# Mutating a minibinder against a Bacteroidaceae alpha-amylase

Target, Bacteroidaceae alpha-amylase (possibly one domain of it): MSENKTVKYHIPEQGIYLYARTSDGKTEMIVLNSTDKEQVLPSQHYNALTQDSKEGTIITTGKKVNFTQNLTIPANRSLIIEF

Starting binder: GLSPEKKEQVEWMKAQLKSKKMRKLFRRFLRRNRRRISRILRRNGVSSKLVIRAEKAGRKFLEKFVKRAVKASSQLGDMFFRFMTLHQDQ

Computed backbone of the complex, before any changes:
């Protein structure tokens, strides 16, 4: 049974949007920085979406992300992290 | 009406459509996914002809189409948002 779960974390003053969806055992977490400034997102702000997973992969670059660390999102960029 | 989250999603996508490169890519994406998008629109009581028109449209109609599609289905909203995220210029 595939489970689709979306959890949104929206802070308009910071312009950061988070959500994740799971389908067929694969999860994509999407992080949007809609501001003109680089943003650093502490793990505590996104760990509800990653739960027991320790790392993920940015699907556009193949770069690994450690979920115990801060997540840096460039200005006006979004990331899709698979795990 | 749209929820605050969906309104913000739509405004961000409209901003991406200011780019000529993004409009070209998005029109191609609509063409490649015409059947799926049309099916979702019809299930939600929206004319599927809108996607065919959007495949050839300029910025203003693309913005209207995106807003209408998101209002019709959160699935289309997420689909379009993911596409623009994957192809956003650096």

All structures and outcomes here are computed predictions, and none has been measured experimentally.

## Trial 1: E5P

What does E5P, placing a proline in the binder's helix 1, do?

Result: Predicted binding is essentially unchanged, and the starting design remains the baseline. Neither version docks reliably, so contacts cannot explain the outcome.

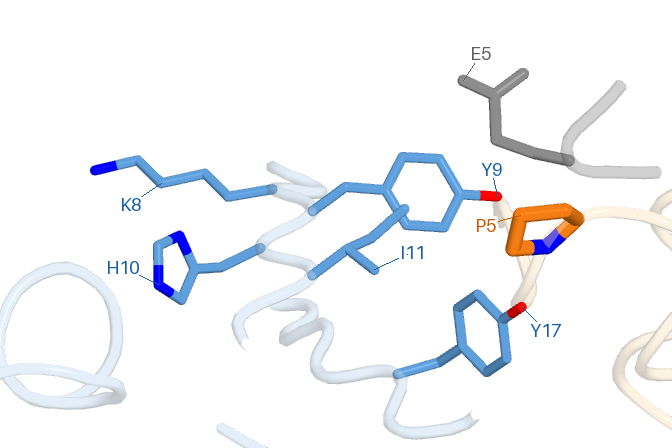
E5P with target K8, H10 and Y17; close-ups show the old side chain gray, the new orange and target residues blue. Only one of the repeated predictions is pictured each time, with dashes for its possible hydrogen bonds; the text goes by what most predictions agree on, which may be fewer bonds.

## Trial 2: T85E

How does T85E, adding a negative charge to binder helix 5, fare?

Result: Predicted affinity decreases, so threonine stays. With both placements uncertain, the structural cause is unknown.

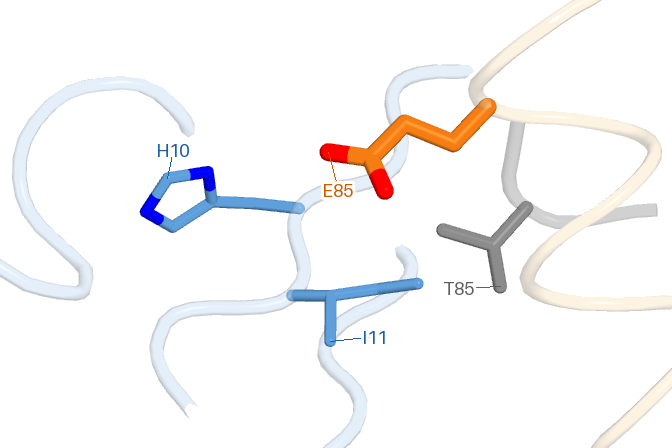
T85E with target H10 and I11, the old binder overlaid on the new pose.

## Trial 3: Q88E

What if Q88E turns an amide into an acid in a binder loop?

Result: The variant is a poorer predicted binder and is dropped. Again, there is no dependable pose to interpret.

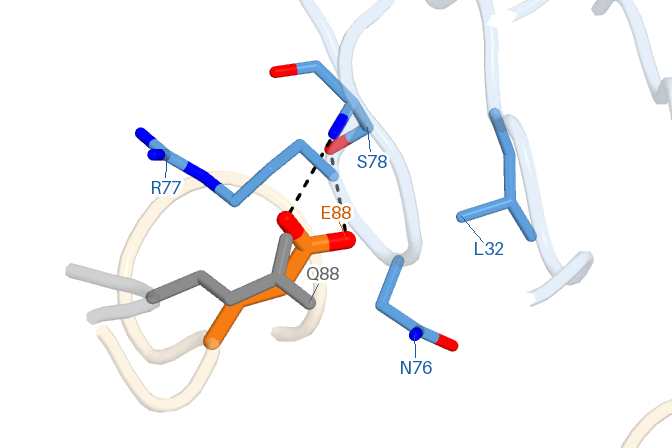
Q88E with target N76, R77 and S78.

## Trial 4: F81S

F81S trades an aromatic ring in helix 5 for a small polar side chain. What follows?

Result: The modelled interaction gets stronger, and F81S enters the baseline. The binder now has a credible pose, in which S81 only grazes target Y19 and L32. Since serine makes so little contact, the benefit may come from removing a ring that obstructs docking against these strands.

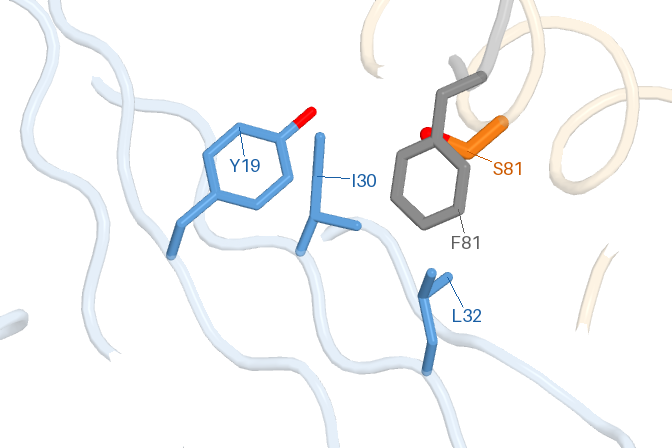
F81S with target Y19, I30 and L32.

## Trial 5: T85K

What happens when T85K puts a long, positive side chain in helix 5?

Result: Predicted affinity decreases sharply, and the mutation is discarded. Binder T85 hydrogen-bonds to target S78 and rests against the strand from S78 to I80. With lysine, the binder has no reliable placement, suggesting that this spot cannot accommodate its length or charge.

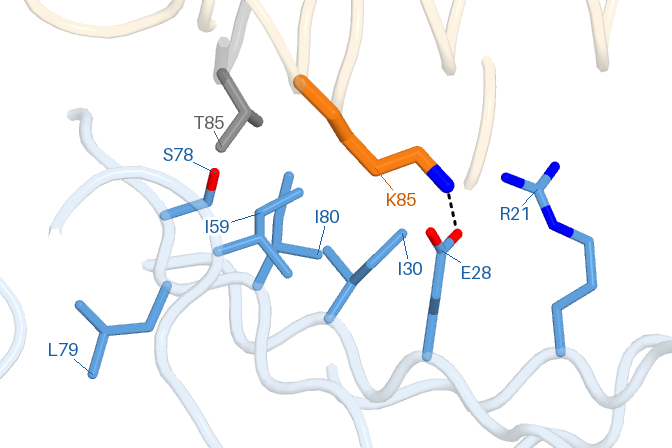
T85K with target S78, L79 and I80.

## Trial 6: E8I

How does E8I, exchanging an acid for a branched hydrocarbon in helix 1, compare?

Result: This is a far better predicted binder and becomes the baseline. Glutamate touches target G15 and hydrogen-bonds to its backbone, whereas isoleucine lies across target G15, I16 and Y17. Broader nonpolar contact, with no charge to bury, probably outweighs the lost bond.

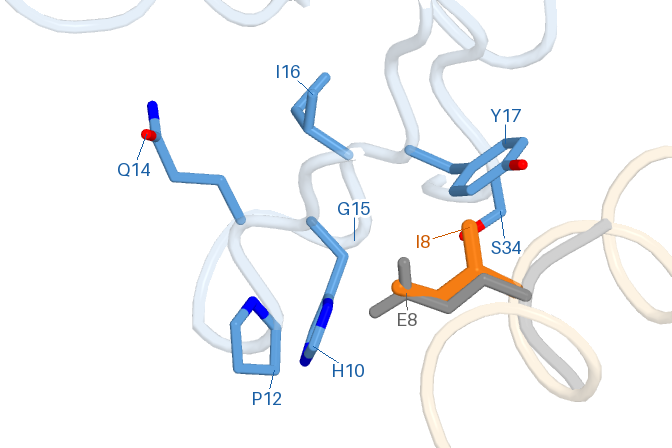
E8I with target G15, I16 and Y17.

## Trial 7: E5K

What does reversing a helix 1 charge with E5K do?

Result: It is predicted to weaken binding, so E5 stays. Glutamate sits against target H10 and Y17, while lysine meets target T6 in a shifted pose. Binder I8 leaves target G15, I16 and Y17 for Y19, and that displacement may be the cost.

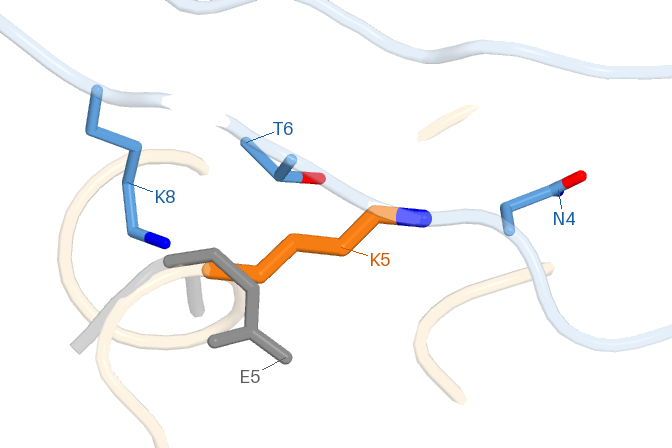
E5K with target N4, T6 and K8, the old binder overlaid on the new pose.

## Trial 8: I8K

And if I8K gives binder position 8 a positive charge?

Result: The modelled interaction gets much weaker, and isoleucine is retained. Lysine gives up the packing across target G15 to Y17, merely brushing Y17 and S34. Binder W12 also loses its hold on target N76. A new hydrogen bond from binder S81 to target Y19 apparently cannot compensate.

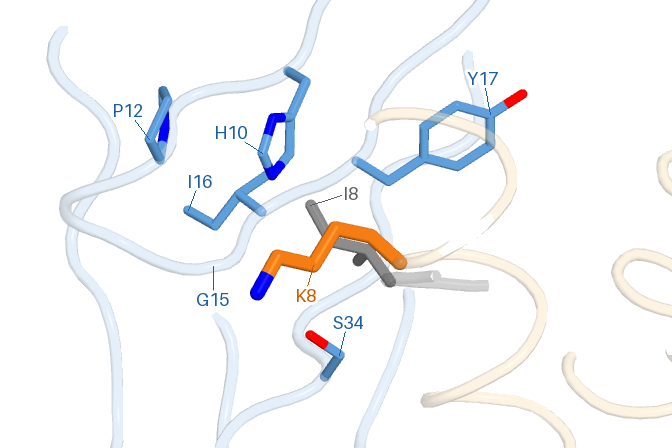
I8K with target G15, I16, Y17 and S34.

## Trial 9: E11Y

E11Y brings an aromatic ring to helix 1. Which way does the prediction go?

Result: Predicted affinity decreases, leaving the baseline unchanged. Glutamate hardly reaches target S34; tyrosine lies against target Y17, but the pose moves. Binder E5 loses target H10 and Y17, and binder I8 loses target G15, so the ring seems to compete with existing contacts.

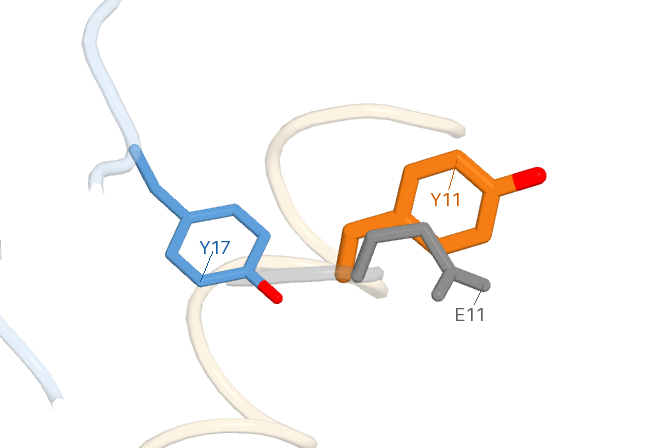
E11Y with target Y17, the old binder overlaid on the new pose.

## Trial 10: L86F

What comes of enlarging a hydrophobic residue in helix 5 with L86F?

Result: The modelled interaction gets weaker, and leucine stays. Phenylalanine keeps leucine's contacts with target I59 and I80 and adds T60. However, binder S81 and R82 lose contact with target L32 and I30, respectively, perhaps because the ring nudges the helix away.

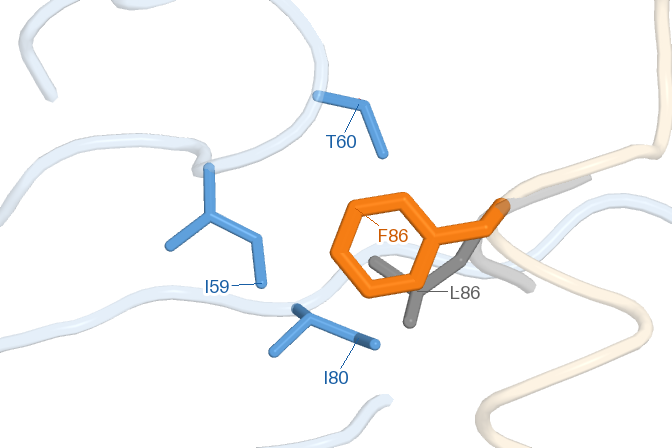
L86F with target I59, T60 and I80.

## Trial 11: W12F

How does W12F, a smaller aromatic in helix 1, perform?

Result: It gives a poorer predicted binder and is set aside. Tryptophan spans target L32, S34 and N76 to S78, hydrogen-bonding to the backbone of N76 and R77. Phenylalanine contacts target I30, L32 and S78. Lacking the indole NH, it cannot make those bonds, which likely contributes to the loss.

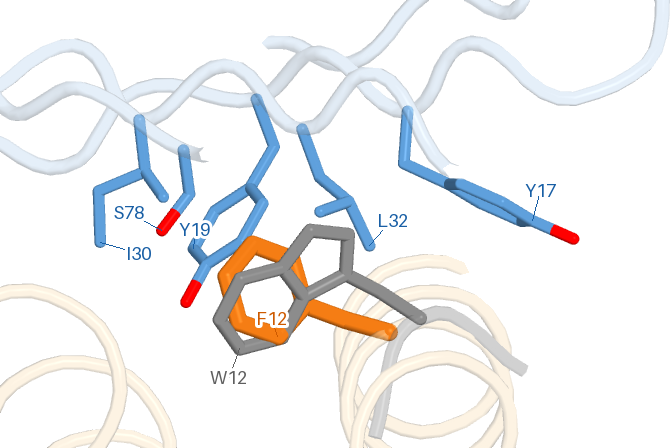
W12F with target I30, L32 and S78, the old binder overlaid on the new pose.

## Trial 12: L86Y

What about L86Y, which puts a hydroxyl-bearing ring in helix 5?

Result: Binding is predicted to weaken, so the baseline stands. Tyrosine abandons leucine's packing against target I59 and I80 and only skims T60. Binder R82 also comes near the like-charged target R21. Together with L86F, this suggests that the site suits leucine's shape better than a ring.

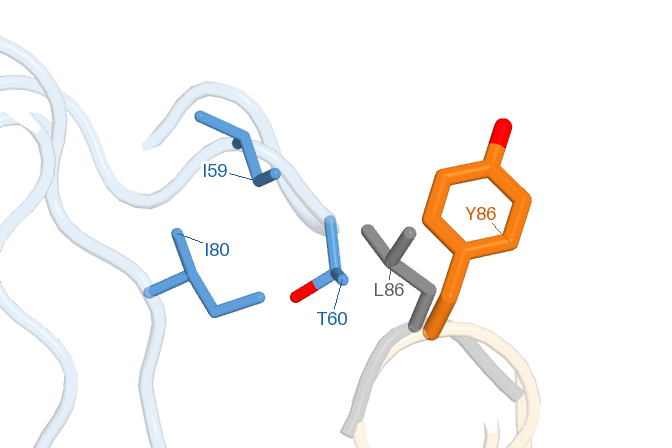
L86Y with target I59, T60 and I80.

## Trial 13: Q16V

Q16V replaces a helix 1 amide with a short, nonpolar branch. What is the effect?

Result: Predicted affinity decreases steeply, and glutamine is kept. It hydrogen-bonds to the backbone of target loop residue N76, whereas valine finds no lasting contact. Binder W12 also loses its bond to the target R77 backbone, so Q16 may help position its neighbor on this loop.

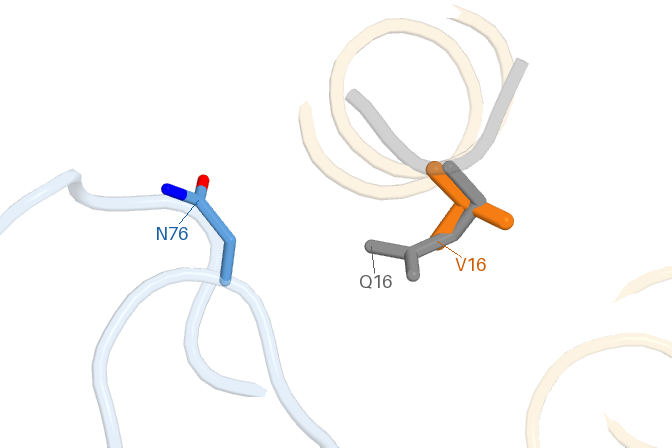
Q16V with target N76.

## Trial 14: S74D

What does S74D, adding a carboxylate to helix 5, change?

Result: Predicted affinity stays about level, and the mutation is not carried forward. Serine's hydrogen bond to target K8 becomes a salt bridge, and binder D78 gains another with target R21. The cost of stripping water from these charges may cancel their attraction.

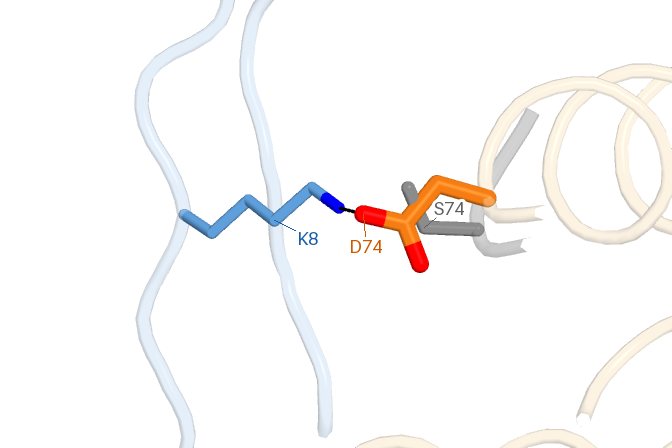
S74D with target K8.

## Trial 15: Q16Y

How does the binder respond to Q16Y, a large aromatic with a polar tip in helix 1?

Result: It becomes a far poorer predicted binder, so Q16 remains. Tyrosine makes no persistent target contact, and the bonds from binder positions 16 and 88 to the target N76 backbone both disappear. As with valine, what is missing is probably glutamine's flexible reach and amide donor.

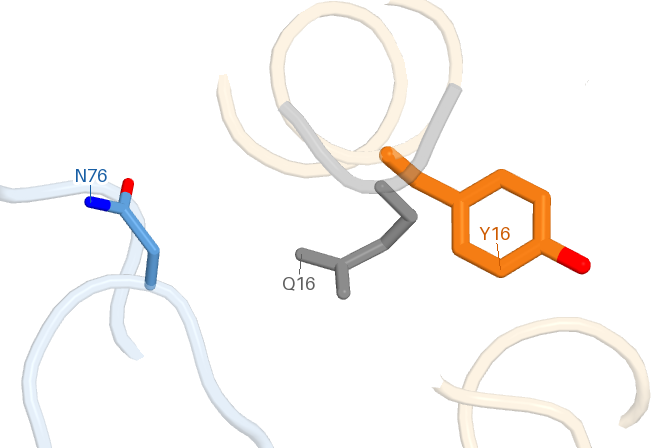
Q16Y with target N76.

## Trial 16: T85I

T85I keeps a branched side chain in helix 5 but removes its hydroxyl. What happens?

Result: The modelled interaction gets far weaker, and threonine is retained. Isoleucine still touches target S78 and I80, trading L79 for L32, but loses the hydrogen bond to S78. Binder W12, S74 and D78 lose bonds too. All the substitutions at position 85 are consistent with a need for a compact side chain with a hydroxyl.

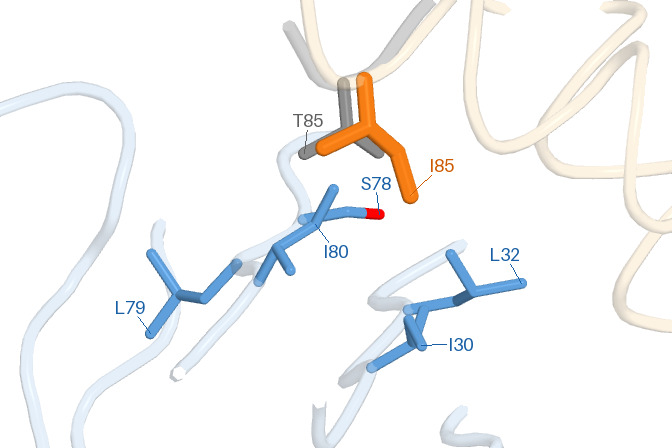
T85I with target L32, S78, L79 and I80.

## Trial 17: E11K

What follows when E11K swaps a negative charge for a positive one in helix 1?

Result: Predicted affinity increases, and E11K joins the baseline. Lysine settles against target loop residue S34, which glutamate only grazes, although binder Q9 and L86 lose contact with target L32 and I59, respectively. The longer side chain may fit better, but these contacts do not fully explain the gain.

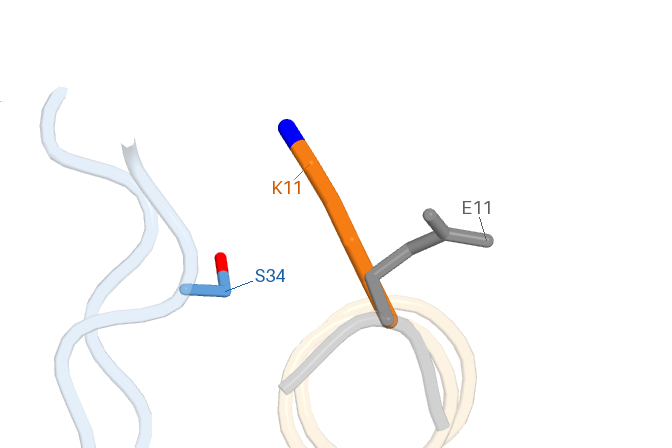
E11K with target S34.

## Trial 18: I8Y

How does I8Y, replacing an aliphatic side chain in helix 1 with an aromatic one, fare?

Result: It is predicted to weaken binding greatly and is dropped. In this baseline, isoleucine covers target H10, G15, I16 and Y17. Tyrosine instead meets target I11, Q14 and G15, hydrogen-bonding to the G15 backbone, while binder E5 and S74 lose target H10 and K8, respectively. The ring appears too bulky for isoleucine's site.

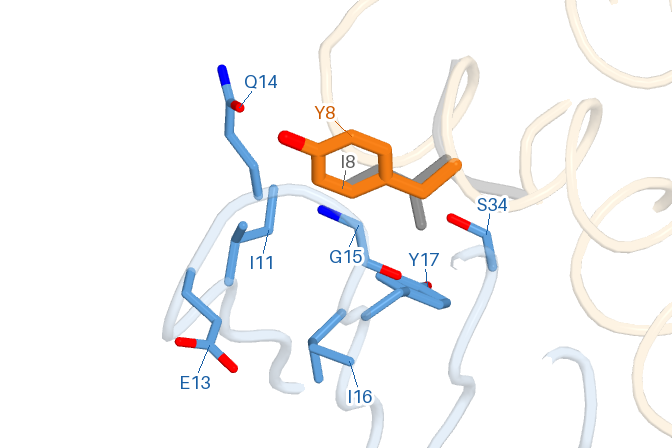
I8Y with target I11, Q14, G15, I16 and Y17.

## What this target wants from a binder

The best design combines F81S, E8I and E11K. It is a far better predicted binder than the start, with a confidently modelled interface.

Final binder: GLSPEKKIQVKWMKAQLKSKKMRKLFRRFLRRNRRRISRILRRNGVSSKLVIRAEKAGRKFLEKFVKRAVKASSQLGDMFSRFMTLHQDQ

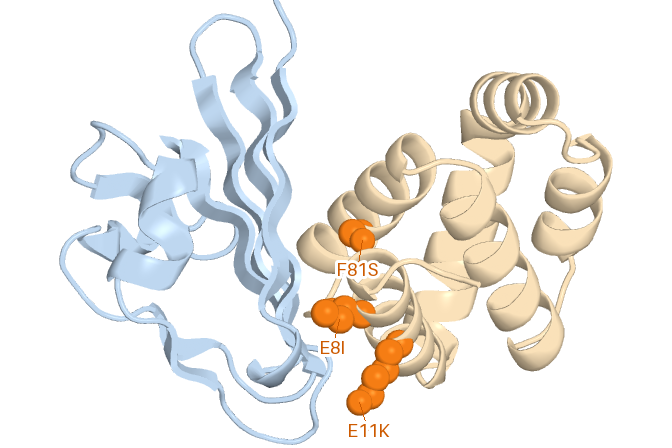
The final complex, with the target pale blue, the binder pale orange and side chains that differ from the start as orange spheres.

The predictions favor an interface carried by binder helices 1 and 5. In helix 1, they favor a branched hydrophobic residue, isoleucine, at position 8 against target H10 and G15 to Y17. Binder W12 and Q16 supply an indole and an amide that bond to the target backbone around N76. Glutamate is preferred to lysine at position 5, while lysine does best of those tried at 11.

In helix 5, they favor a small residue at 81, threonine at 85 bonding to target S78, and leucine at 86 against target I80. Binder D78, R82 and loop residue D89 form salt bridges with target K8, E28 and R77, respectively, though no trial tests these directly. Binder Q88 adds hydrogen bonds to target N76 and S78.

The predictions disfavor charge at 8 or 85, aromatic rings at 8, 11, 81 or 86, and loss of the hydrogen bonds from 12, 16 or 85. They also suggest judging each new contact by what it displaces elsewhere in the interface.